The target is a PqqD family protein from the TACK group: MESGEVPGPRWNEVYRKKGVEVGVDKGDFIIAVDEERAYALAPAVYYVWSMCDGETSIGKIVENIAQNIEEEIDINTLYNAVVDIIDKLVEVSLLEKVS

The starting binder is a nanobody, numbered sequentially along its chain: EVQLVESGGGLVQPGGSLRLSCAASGFTFSSSNMYWVRQAPGKGLEWVATIESDGSEKYYVDSVKGRFTISRDNAKKSLYLQMNSLRAEDTAVYYCAREVPTVDSPFFKITDVEKRGQGTLVTVSS

Predicted starting complex, target first:
Amino acid sequence: MESGEVPGPRWNEVYRKKGVEVGVDKGDFIIAVDEERAYALAPAVYYVWSMCDGETSIGKIVENIAQNIEEEIDINTLYNAVVDIIDKLVEVSLLEKVS
Amino acid sequence: EVQLVESGGGLVQPGGSLRLSCAASGFTFSSSNMYWVRQAPGKGLEWVATIESDGSEKYYVDSVKGRFTISRDNAKKSLYLQMNSLRAEDTAVYYCAREVPTVDSPFFKITDVEKRGQGTLVTVSS
Repeated sequence: MESGEVPGPRWNEVYRKKGVEVGVDKGDFIIAVDEERAYALAPAVYYVWSMCDGETSIGKIVENIAQNIEEEIDINTLYNAVVDIIDKLVEVSLLEKVS
Repeated sequence: EVQLVESGGGLVQPGGSLRLSCAASGFTFSSSNMYWVRQAPGKGLEWVATIESDGSEKYYVDSVKGRFTISRDNAKKSLYLQMNSLRAEDTAVYYCAREVPTVDSPFFKITDVEKRGQGTLVTVSS
């Protein structure tokens, strides 16, 4: 219950998913960016992508994941992992920054 | 550089068979998982089948299970799709694609489904 502190400066950033789901291959989710590019996303990556609806902040994504994990995890470690996932998804054009 | 050349498409009647081939070059074929994907006229891309690099595991979209068989010959750098009991809804341009890991960790894996060829047209029509 630490007041006012967040794990990092991108806590309130918002992203919006891009692409179309085109299949599921042994639990990996295949998302097409366009006619020429498609990517298979492992379940954790897909979960982050699916939550990026243009209104949900990184912080809300991190909190949602933390609530659904049976294991105790350092919130700062989870934040950094989500930021890394988001940056990779932006790099491959599956997310865009809103704010 | 990386090339994937599809062949074997054509016009067939419902219930017929075709065997598609994909000739690969410019990468280590035997180390790559491979895919077949298709695009029906006026529709988006659809994943059809995957085969692991050593041929040990094969995966199919439900609509083709029991009818299509993916296979590979690593010595010939070739990927195949045997299509039996063809239906009108199988009409599409078929592409082979290779797996290119972009992020490769157990929980954060992102894999490029890299399509490079022109595809081969399969038309199923009476």

All structures and binding effects here are a prediction model's presumably reasonable guesses, and none has been measured.

The first candidate changes the binder's Y to R at position 35, in CDR1, and V to M at position 103, in CDR3, and is predicted to bind worse than the start. Originally Y35 grazes the target's D25, while V103 rests against the target's K88. The variant cannot be placed reliably on the target, so its contacts are unknown, and neither replacement can take the blame alone.

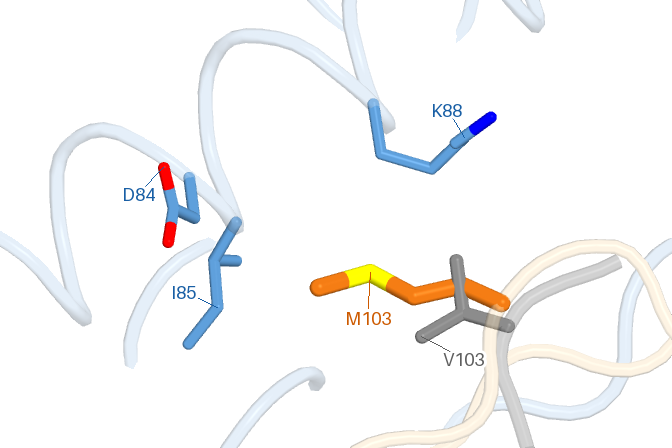
V to M at position 103 is shown with the old side chain in gray, the new one in orange, and target residues D84, I85 and K88 in blue. The close-ups each come from a single predicted structure, whose polar contacts are dashed; a bond that most other predictions lack is treated as absent in the text.

Replacing D with L at position 112, in CDR3, also gives a poorer predicted binder than the start. The aspartate lies against the target's Y39, and with leucine no convincing complex emerges. Leucine might seem a natural partner for an aromatic ring, so the result suggests that the aspartate's charge or polarity matters.

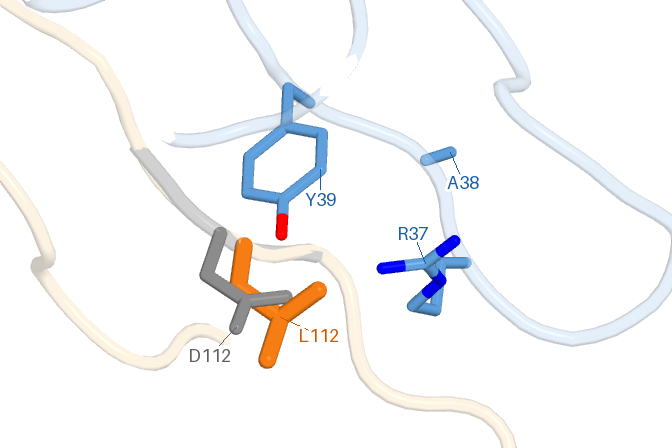
D to L at position 112 appears beside target residues R37, A38 and Y39.

With F to N at position 108, in CDR3, the nanobody is expected to be a weaker binder. F108 sits on a hydrophobic helical patch formed by the target's V45, A81 and I85. The variant has no dependable binding geometry, but a polar amide would plausibly be uncomfortable against that surface.

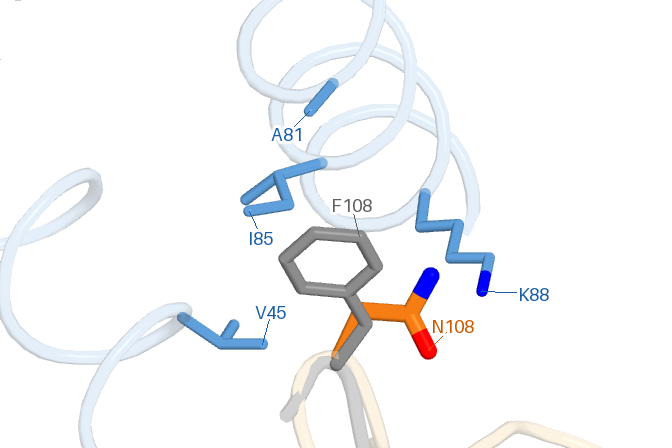
F to N at position 108 is drawn with target residues V45, A81, I85 and K88.

The next candidate pairs K to L at position 109 with D to E at position 112, both in CDR3, and is predicted to bind worse. In the start, K109 makes a backbone hydrogen bond with the target's A42, and D112 touches the target's Y39. Leucine could in principle keep that bond and glutamate keeps the charge, yet the complex becomes uncertain, leaving the cause open.

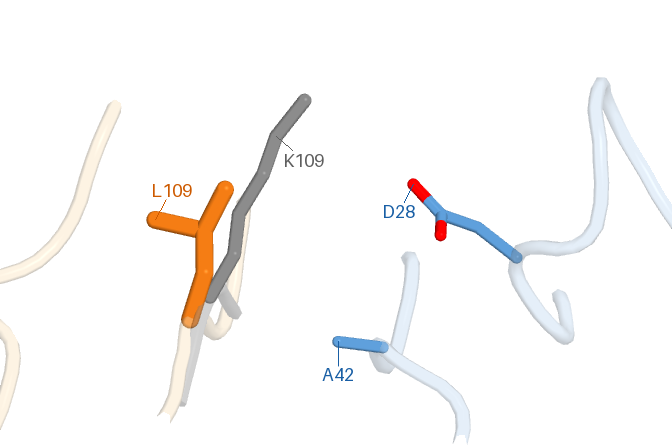
K to L at position 109 is seen near target residues D28 and A42.

Combining T to I at position 50, in CDR2, with D to Y at position 112 yields a poorer predicted binder, so the start remains the current lead. T50 hydrogen bonds to the target's D25, which an isoleucine side chain cannot do, and tyrosine adds considerable bulk beside the target's Y39. Either could hurt, though there is no trustworthy arrangement to inspect.

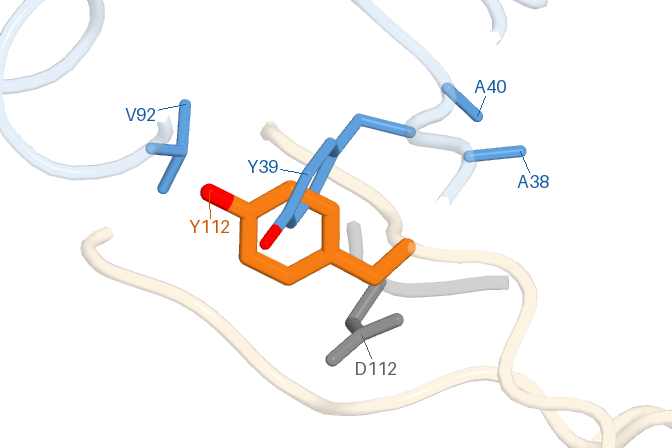
D to Y at position 112 is laid onto the earlier design's pose, with target residues A38, Y39, A40 and V92.

Changing F to G at position 108 makes a better predicted binder, which becomes the current lead. The ring's contacts with the target's V45, A81 and I85 give way to a light touch on A42 and V45, while the binder's neighboring F107 gains contact with the target's A81. Glycine may supply the room or backbone freedom for F107 to settle on the helical patch. That would explain why asparagine, which also removes the ring, brings no such benefit.

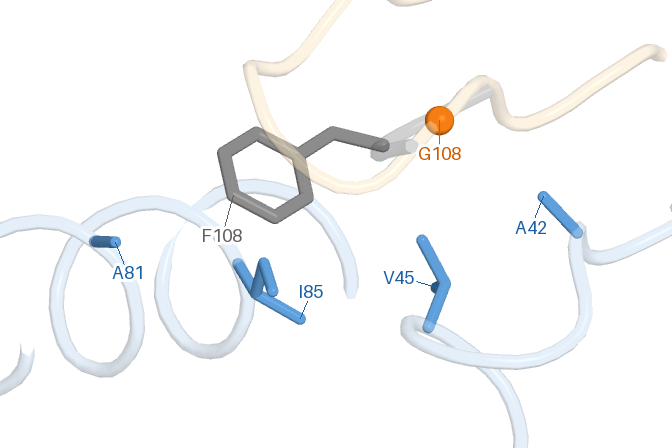
F to G at position 108 is shown against target residues A42, V45, A81 and I85.

On this background, I to Y at position 110, in CDR3, is expected to give a much weaker binder. I110 nestles among the target's Y39, L41, V45, K88 and L89, where strand meets helix. The tyrosine variant finds no reliable fit, probably because its long ring and hydroxyl are hard to accommodate in this mostly nonpolar site.

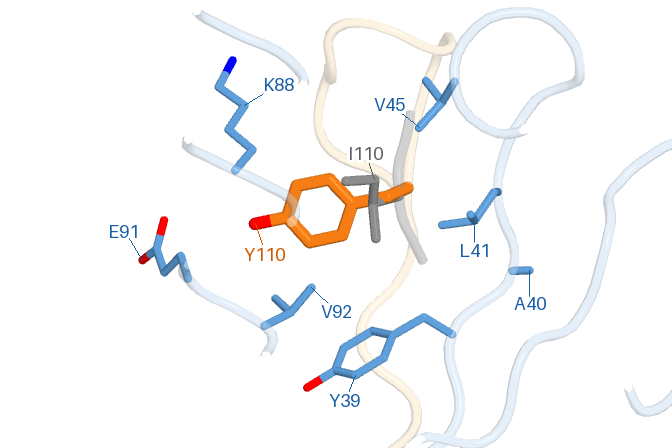
I to Y at position 110 is overlaid on the earlier design's pose, among target residues including Y39, L41, V45 and K88.

A candidate with Y to F at position 59, in CDR2, is predicted to bind about as well as the current lead and is not carried forward. Both rings lie against the target's K26. The hydrogen bond that Y59 makes to that lysine in the start is already absent from the current lead, which may be why losing the hydroxyl matters so little.

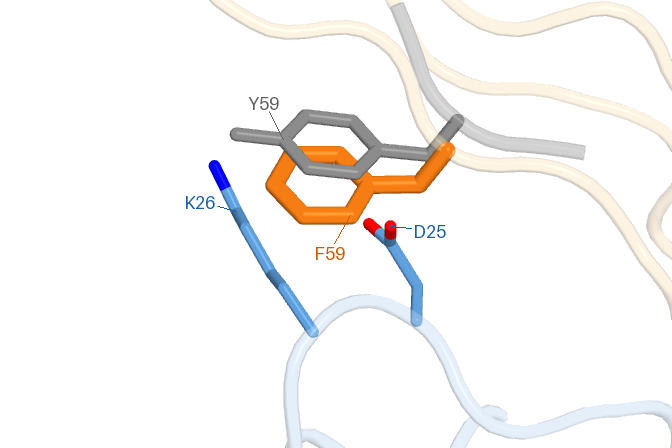
Y to F at position 59 appears next to target residues D25 and K26.

Two CDR3 replacements together, F to S at position 107 and V to L at position 113, produce a far poorer predicted binder. In the current lead, F107 covers the target's A44, L78, A81 and I85, while V113 contacts the target's A38 and Y39 and pairs with the backbone of A38. Serine would give up much of that hydrophobic coverage, and leucine might disturb the pairing. The variant's placement is unresolved, and the two effects cannot be separated.

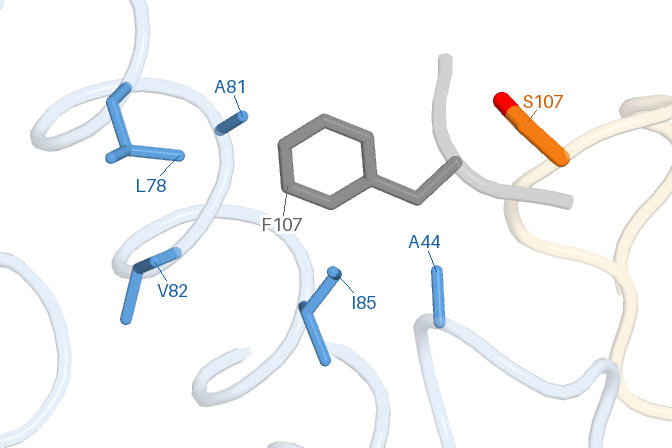
F to S at position 107 is drawn with target residues A44, L78, A81, V82 and I85.

With T to N at position 111, in CDR3, the nanobody is predicted to bind far better, and this candidate takes over as the current lead. Both residues make the same backbone hydrogen bond with the target's A40. Elsewhere, the binder's Y59 regains its hydrogen bond to the target's K26. A subtle change in how the loop sits is possible, but the local contacts do not explain so large a gain.

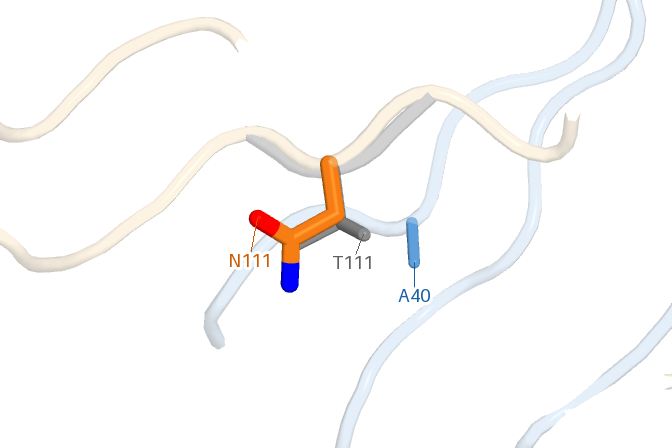
T to N at position 111 is shown beside target residue A40.

Changing V to I at position 113 gives a poorer predicted binder. Isoleucine preserves the backbone bond to the target's A38 and the contacts with A38 and Y39, and also reaches the target's I30. The extra contact brings no benefit, perhaps because valine already fills the available space.

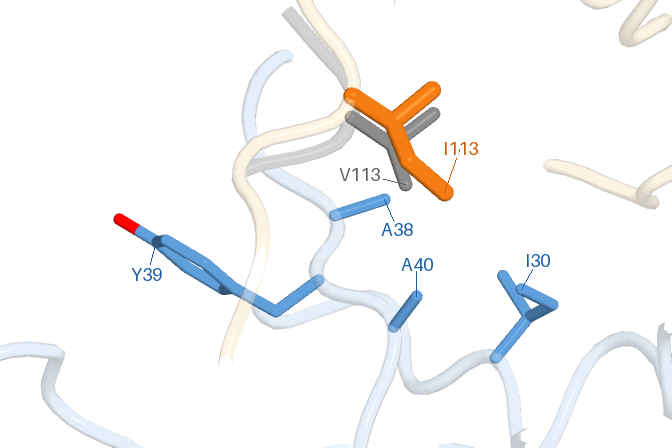
V to I at position 113 is seen with target residues I30, A38, Y39 and A40.

The candidate carrying Y to Q at position 59 and D to I at position 112 is expected to be a much weaker binder. It removes a ring that both leans on and hydrogen bonds to the target's K26, along with the aspartate beside the target's Y39. No credible complex is available to show what the new residues do, and either replacement could be responsible.

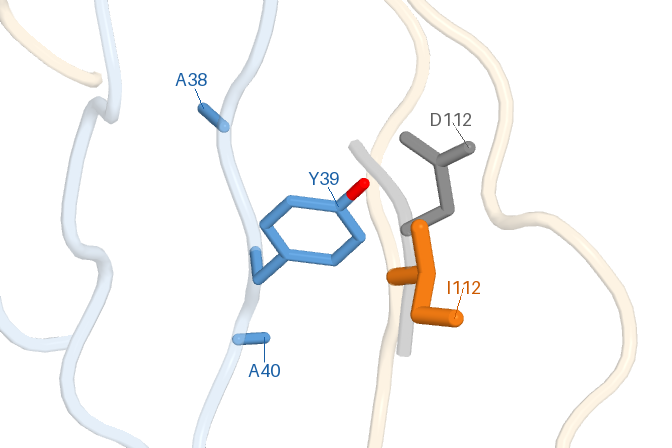
D to I at position 112 is laid onto the earlier design's pose, near target residues A38, Y39 and A40.

On its own, D to V at position 112 makes a far poorer predicted binder. The current lead holds its aspartate against the target's Y39, whereas the valine variant has no well-defined position on the target. Valine generally suits strands, but that preference apparently cannot make up for what the aspartate provides.

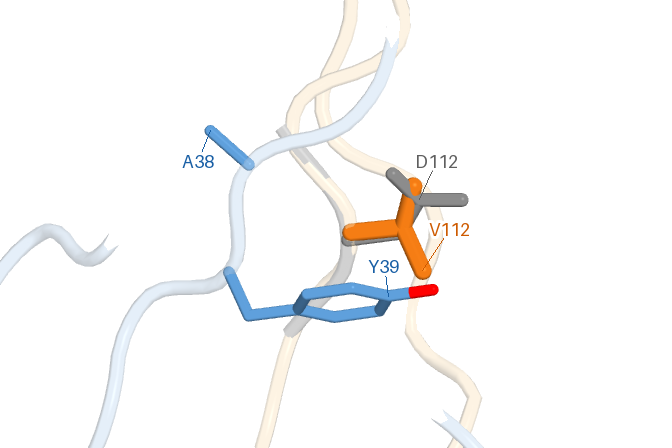
D to V at position 112 appears with target residues A38 and Y39.

Replacing K with Y at position 109 is expected to make a stronger binder, and the tyrosine joins G108 and N111 in the current lead. The backbone bond to the target's A42 persists, and the new residue also lies against the target's D28 and A42 and hydrogen bonds to D28. Nearby, the binder's I110 picks up contact with the target's K88. These gains seem to outweigh the apparent costs: the binder's E99 comes close to the like-charged target D28, and F107 loses touch with the target's A44, V48 and L78.

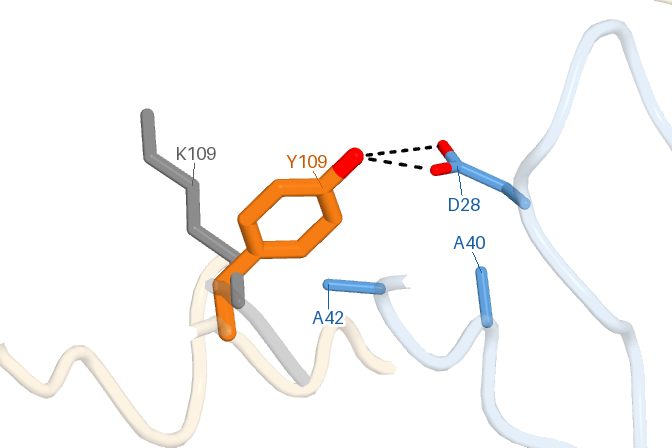
K to Y at position 109 is drawn alongside target residues D28, A40 and A42.

When D to L at position 112 is made on this newer background, the candidate is predicted to bind far worse. This time the complex can be inspected, and leucine touches the target's Y39 just as aspartate does. The differences lie elsewhere: the binder's D104 gains a backbone hydrogen bond to the target's K88, but framework Q39 loses its hydrogen bond and contact with the target's E35, and framework W47 leaves the target's G23. The aspartate may therefore help seat the nanobody as a whole.

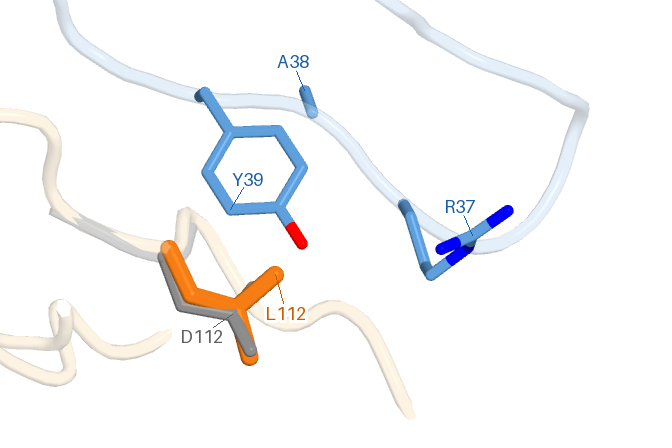
D to L at position 112 is shown with target residues R37, A38 and Y39.

Pairing V to W at position 103 with I to L at position 110 gives a better predicted binder, and both replacements are kept. Tryptophan retains valine's contact with the target's K88 and extends to I85. Leucine stays against the target's Y39 and L41 but gives up isoleucine's contacts with V45, K88 and L89. The broad indole may cover the helix as position 110 withdraws toward the strand, although neither replacement is tested alone and the credit belongs to the pair.

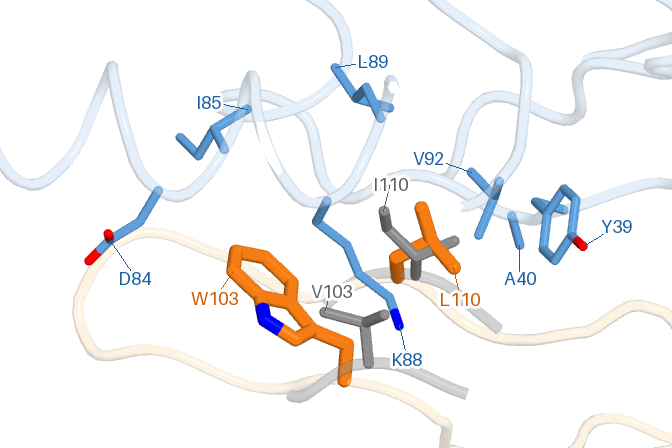
V to W at position 103 and I to L at position 110 are shown among target residues including Y39, I85, K88 and L89.

That candidate ranks best in the series and is predicted to bind far better than the start, with a confidently modelled interface. It differs from the start in carrying W103, G108, Y109, L110 and N111.

Its sequence is: EVQLVESGGGLVQPGGSLRLSCAASGFTFSSSNMYWVRQAPGKGLEWVATIESDGSEKYYVDSVKGRFTISRDNAKKSLYLQMNSLRAEDTAVYYCAREVPTWDSPFGYLNDVEKRGQGTLVTVSS

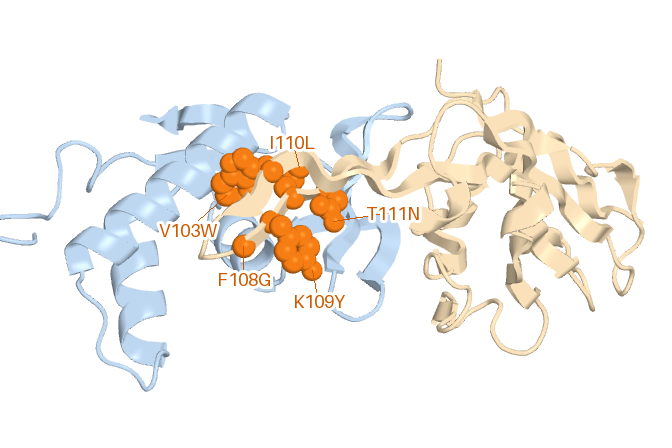
The whole final complex is shown with the target in pale blue, the binder in pale orange, and the side chains that differ from the start as orange spheres.

Against this target, the predictions favor a CDR3 that runs along the exposed strand, with binder positions 109, 111 and 113 making backbone hydrogen bonds to the target's A42, A40 and A38. Side chains matter even where those bonds stay the same. Tyrosine is favored at 109, where it reaches the target's D28, as are asparagine at 111, for reasons that remain unclear, and a compact valine at 113. Between them, the preferred binder has an aliphatic residue at 110 and aspartate at 112, both against the target's Y39.

On the target's helical surface around A81, I85 and K88, the predictions favor the binder's F107 with glycine beside it at 108, and W103 in combination with L110. Outside CDR3, the modelled interface rests on binder W47 along the target's V22 to D25 and I30, and on hydrogen bonds from binder Q39, T50 and Y59 to target E35, D25 and K26, respectively. The binder's K115 adds a salt bridge to the target's E36.

The replacements to avoid, on these predictions, are tyrosine at 110, asparagine at 108 and a larger side chain at 113. Most consistently, they favor leaving D112 alone, since every candidate that replaces it, singly or with another change, is a poorer predicted binder.